Side-chain swaps in a minibinder against a CBS domain-containing protein

The site posed a problem of mixed chemistry: a binder had to cover a hydrophobic, largely helical surface while accommodating the arginines and other polar groups around it. The target was a CBS domain-containing protein from Chloroflexota, possibly a single domain of it, and the binder was a 91-residue minibinder. All structures and changes in binding described here came from computation, and none from experiment.

Target sequence: MNVADIMTANPVTITKGSSVYAALDLMAHVGCHHLPVIGSEGHLIGIISANDCRRALDWPILWHDHWREDKRAREITVGSMMTTAPIVIEPDAPAHEAARLMLSQDIRCLPVMRGETLVGILTTSDILMAFINMSKREADSPRVLADTTNSTR

Starting binder sequence: MKRLKEEDVKELRKLAYILFDIADALEANEENDMFAMLLFYILVQEYYAKENEVDDDDLTPEQKKEVNEIFKELLEEIFKEYPEFEKYYKI

Computed backbone of the complex, before any changes:
């Protein structure tokens, strides 16, 4: 399978001038933990995670709505906390190549680029969901098992 | 330095066998093996981060080294049960 088969296409994006509050609010609304950061010409310039935002506020893990009351969240910019020059992948790349990059580079998100165009985002959650969906098909499709066994499993 | 509690190691080992049992049942190929390895690495990071009271994506280089050592030790046990997966573990 390819990256495009399991990625989130047309991801919600944010700009570098947006606040950490805006980034966290958008992530909560969309139900994601990473946002691609787009520049003035629509080009990818970075990536920001929920943890980047929480680190900006110097908060311990776990107070999921506390940031809404923190005045600093509206003053700190995405551009000041984002990862610049993120590692990216093409939509036609094999999914195992993406998993290998995530493991070897210790990263959890890959912007998916076709040339200079952002077409998707691939996360470790997408890998988990792909793995789960494959295991469900195997459990529901006994034909493969029947060919390999002439007896009961 | 707190590596992991004994009960967390036991739980990680159990989860690893579940992941690699699923990968083996799906078919031993590079995709399924790499997915299982990545997911298991994430689990090791989460248990380590919980024990050390830090974010799992904000580990210091020394903490990342410890996570990698724990991951390799547990994988060696998995490779005894699933030796075919070892050939794809070249990162």

At the outset, the binder's second helix laid F35, L38 and L39 across a target patch that included A99, L103, I127 and F131, while its first helix also leaned on F131. Nearby, binder Q45, D56 and K64 made polar contacts with target D106 and R108. Each mutant carried one swap and was compared with the baseline, the best design up to that point.

The binder was altered by D57→Q, and its predicted grip on the target was thereby loosened. The aspartate, in a loop, had hydrogen-bonded to target N51. The longer, neutral glutamine lay against H33 and R108 instead, and binder E31 also lost its bond to the backbone of target M1. The new packing apparently did not repay the lost hydrogen bonds.

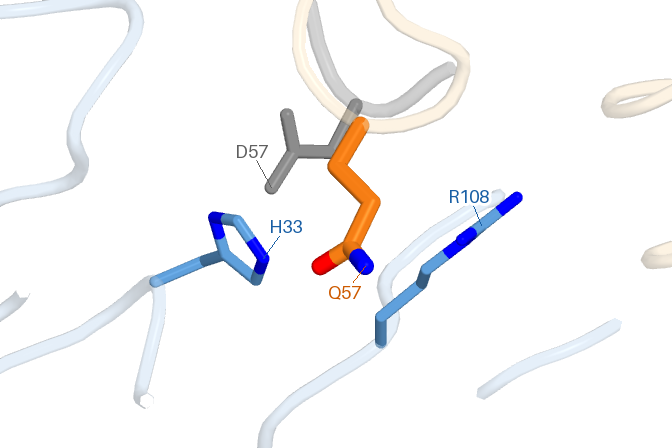
D57→Q near target H33 and R108, with the old binder laid onto the new pose, the old side chain in gray, the new in orange and the target residues in blue. Here and below, any dashes link polar atoms that lie close in one sampled model; the discussion ignores those that don't recur across predictions.

Due to L19→A, the modelled interaction was undermined. The leucine, in the first helix, had rested on the ring of target F131, which alanine scarcely reached. Although binder Y41 and K64 picked up contacts with target D106, the loss of nonpolar cover over F131 probably mattered more.

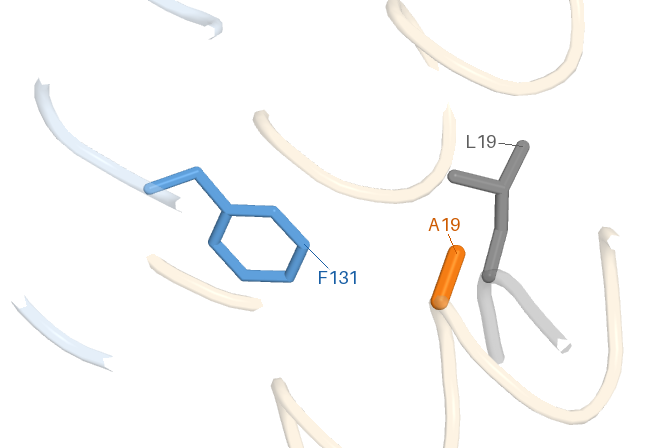
L19→A beside target F131.

F71→V was predicted to disfavor complex formation strongly. The phenylalanine, in the third helix, had made no consistent contact with the target, yet the mutant could not be placed with confidence. Contacts did not explain this, though the large ring may have supported the binder's own fold.

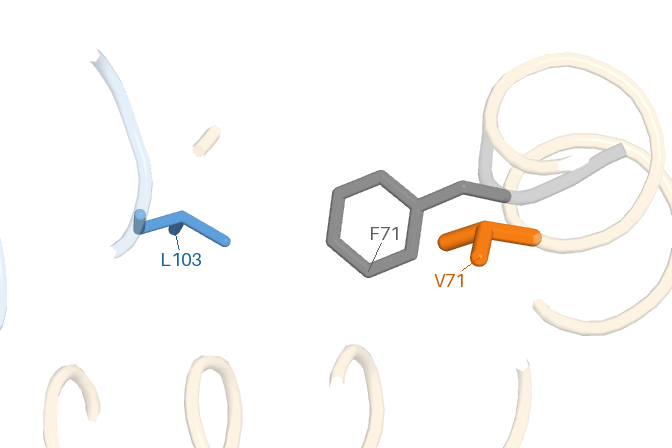
F71→V near target L103.

The D58→K mutant, set against the baseline, was a weaker predicted binder. The loop aspartate had only grazed target R55. Lysine formed a salt bridge with target D52 but brought its positive charge close to R55, and that repulsion plausibly outweighed the gain, even with binder D55 now pairing with the arginine.

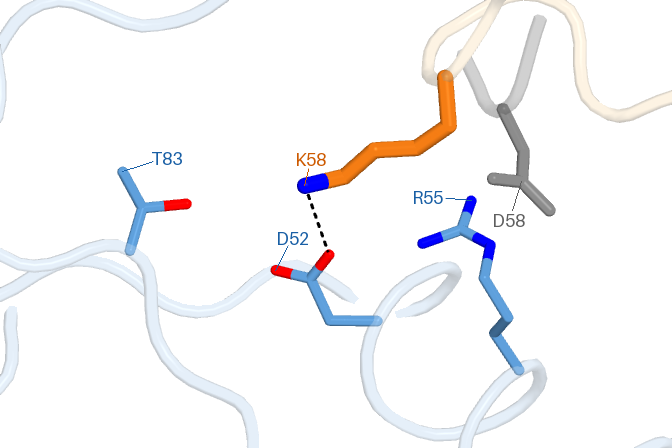
D58→K among target D52, R55 and T83.

With E46→P, the binder's computed grip slackened greatly. The glutamate had hardly met target R108, so there was little contact to lose, but no reliable pose emerged for the mutant. Proline lacks the backbone amide hydrogen that a helix needs, and it may have distorted the second helix, which carried much of the interface.

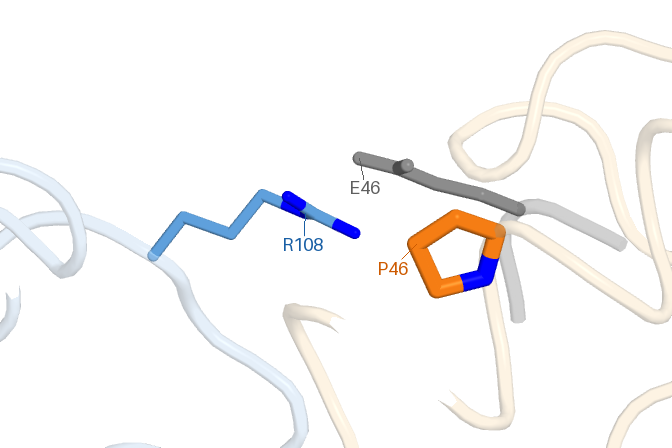
E46→P near target R108.

Due to L15→Q, the predicted interaction was reinforced, and this mutant became the baseline. Neither side chain at this first-helix position made lasting contact with the target. The interface therefore offered no explanation, and any benefit of the polar residue was presumably indirect.

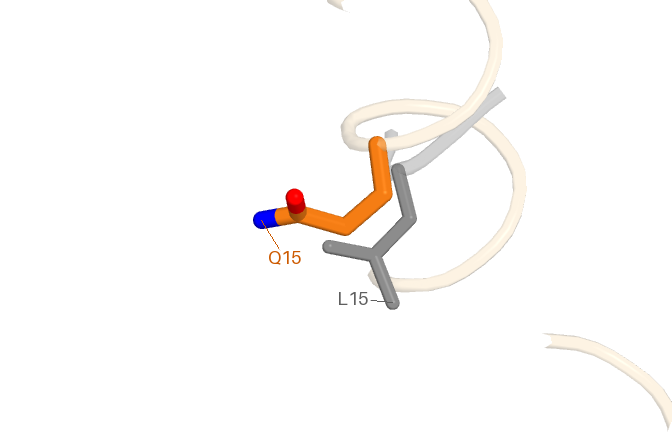
L15→Q, with no target residue close enough to be drawn.

E31→D favored complex formation in the model and was carried forward. In the baseline, this second-helix glutamate lay against target M1 and hydrogen-bonded to its backbone. Aspartate kept those contacts and added both a hydrogen bond and packing with H96. Being a methylene shorter, it seemed to hold the same charge where it could serve both partners.

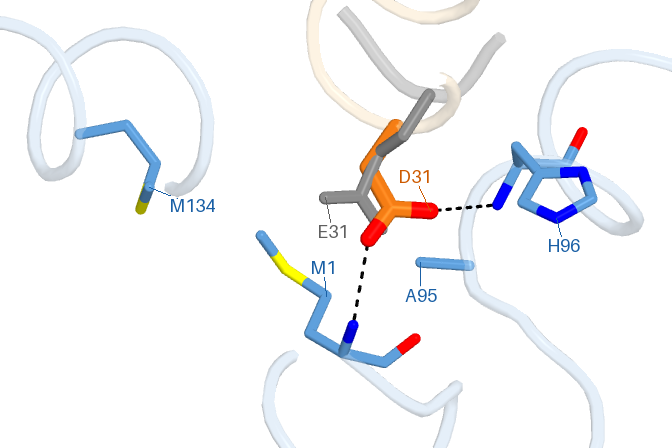
E31→D among target M1, A95, H96 and M134.

The L26→Q mutant was a stronger predicted binder than the baseline and replaced it. The leucine, in the loop after the first helix, had pressed against target M134 and E138, whereas glutamine only brushed M134 and S135. Since contact diminished, the gain may have come from placing a water-compatible amide at a partly polar edge.

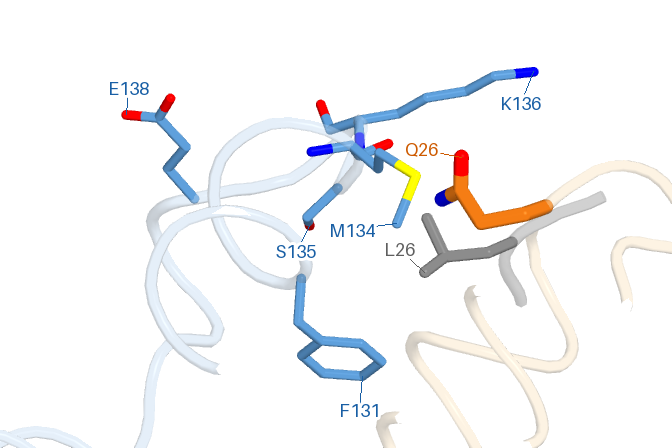
L26→Q near target F131, M134, S135 and E138.

The swap E46→Q left the modelled grip about as it was, and it was not adopted. Neither residue engaged the target steadily. Glutamine, like glutamate, suits a helix, which supported the idea that proline had disturbed the backbone and that the charge mattered little.

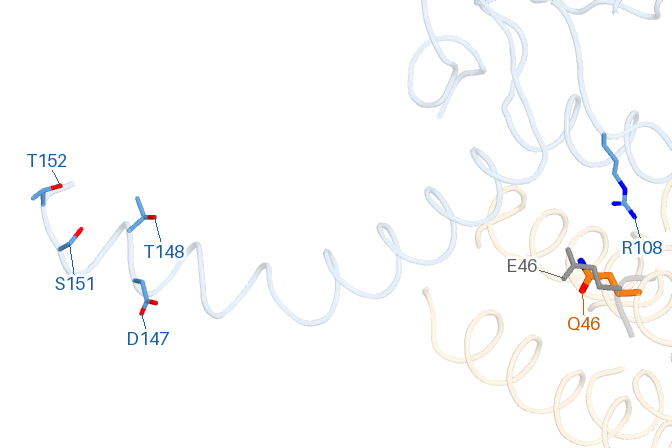
E46→Q near target R108, D147, T148, S151 and T152.

The computed interaction was essentially undisturbed by D58→N, and the baseline stood. The aspartate by then formed a salt bridge with target R55. Asparagine gave this up but stayed against the arginine, while binder D55 took over the pairing. Taken with the lysine mutant, this suggested that the position could spare a negative charge more easily than it could accept a positive one.

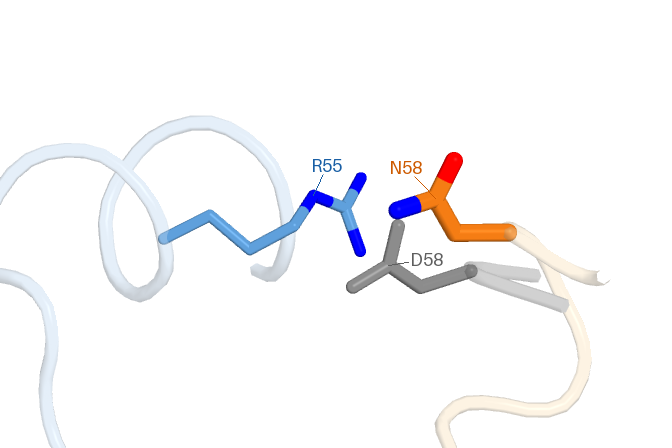
D58→N beside target R55.

D31→W heavily disfavored complex formation in the model. Tryptophan made packing contacts with target M1, H96 and M134, but the aspartate's hydrogen bonds to M1 and H96 were gone. The bulky indole was probably a poor substitute for a compact hydrogen-bond acceptor, however much surface it touched.

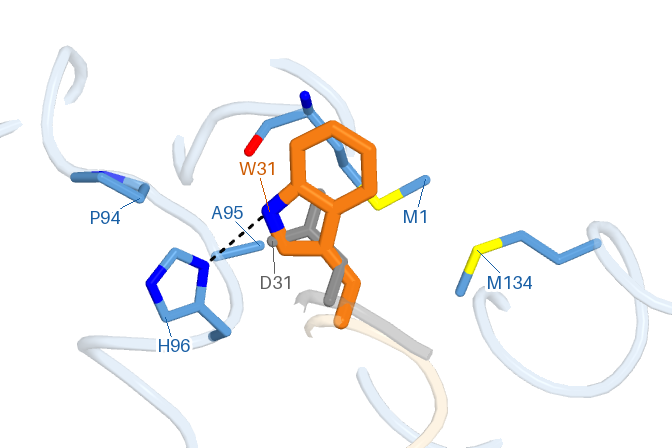
D31→W among target M1, P94, A95, H96 and M134.

The I18→Q mutant was predicted to be roughly equivalent to the baseline and was not kept. This first-helix position had no stable contact with the target before or after. Although the swap resembled L15→Q, making a noncontacting residue polar evidently did not guarantee a gain.

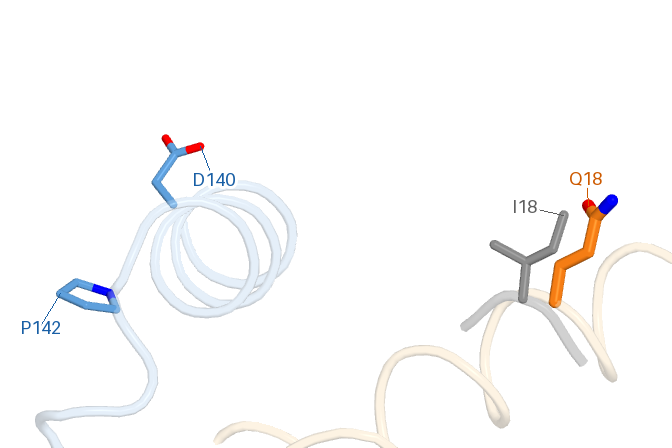
I18→Q near target D140 and P142.

The binder was altered by M37→L, and its expected grip stayed much the same, so methionine remained. In the second helix, methionine had only skimmed target L103, while leucine settled against it. Both are nonpolar and similar in size, and the closer contact seemed to add little where binder L38 and Y41 already covered L103.

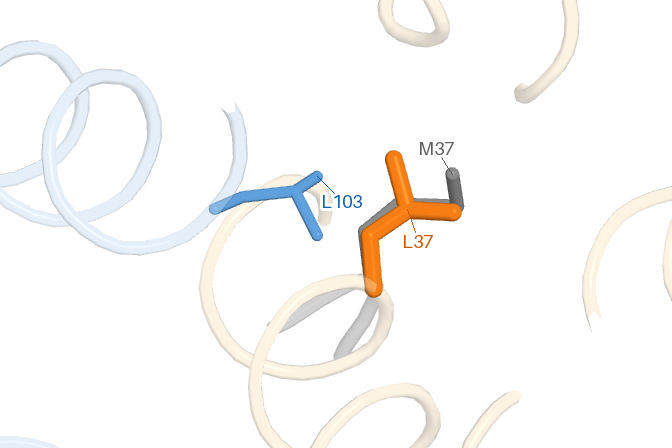
M37→L beside target L103.

Due to D57→F, the predicted interaction was weakened. The ring lay against target R108, and the hydrogen bond to N51 disappeared. Glutamine had made a similar exchange with a similar result, which pointed to the aspartate's bond with N51, and perhaps its charge, as the useful feature.

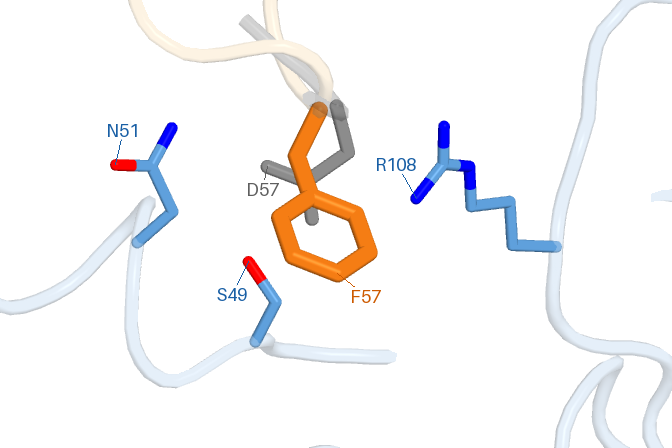
D57→F near target S49, N51 and R108.

Q26→I disfavored complex formation in the model. Isoleucine restored packing at this edge, against target M134, S135 and E138, but binder L19 lost its contact with F131. Both leucine and isoleucine had thus touched more of the target than glutamine and fared worse, suggesting that hydrophobic bulk was unhelpful here.

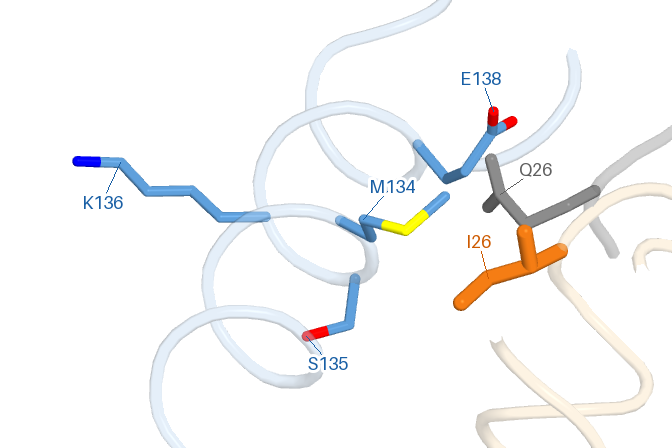
Q26→I near target M134, S135, K136 and E138.

The best design overall combined L15→Q, E31→D and L26→Q. It was predicted to bind far better than the starting design, with a confidently modelled interface.

Final binder sequence: MKRLKEEDVKELRKQAYILFDIADAQEANEDNDMFAMLLFYILVQEYYAKENEVDDDDLTPEQKKEVNEIFKELLEEIFKEYPEFEKYYKI

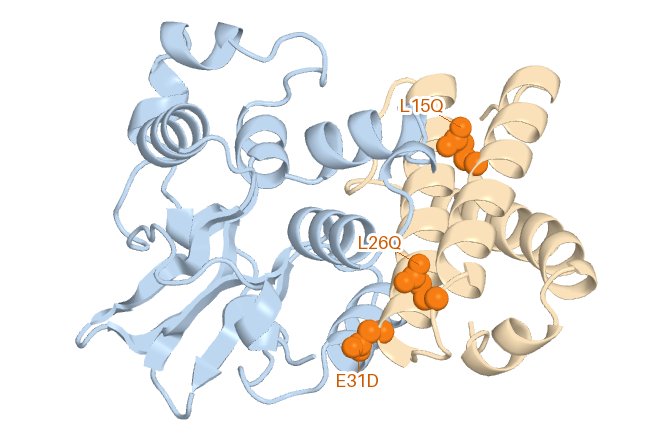
The final complex, with the target in pale blue, the binder in pale orange and the side chains that differ from the start as orange spheres.

In that model, the interface rested on binder M34, F35, L38, L39 and I42 covering the target's hydrophobic helical face, with L19 and I22 against F131. Binder Q45, D56 and K64 engaged target D106 and R108. Of these positions only 19 was varied, and there the predictions favored leucine's reach over alanine. Around this core they favored a short carboxylate at binder position 31 for target M1 and H96, another at 57 for N51, an acidic or neutral polar residue at 58 beside R55, and glutamine at 26 and, for less clear reasons, at 15. They argued against hydrophobic bulk at 26, 31 and 57, positive charge next to target R55, proline in the second helix, and shrinking binder F71, which lay against target L103 in the final model.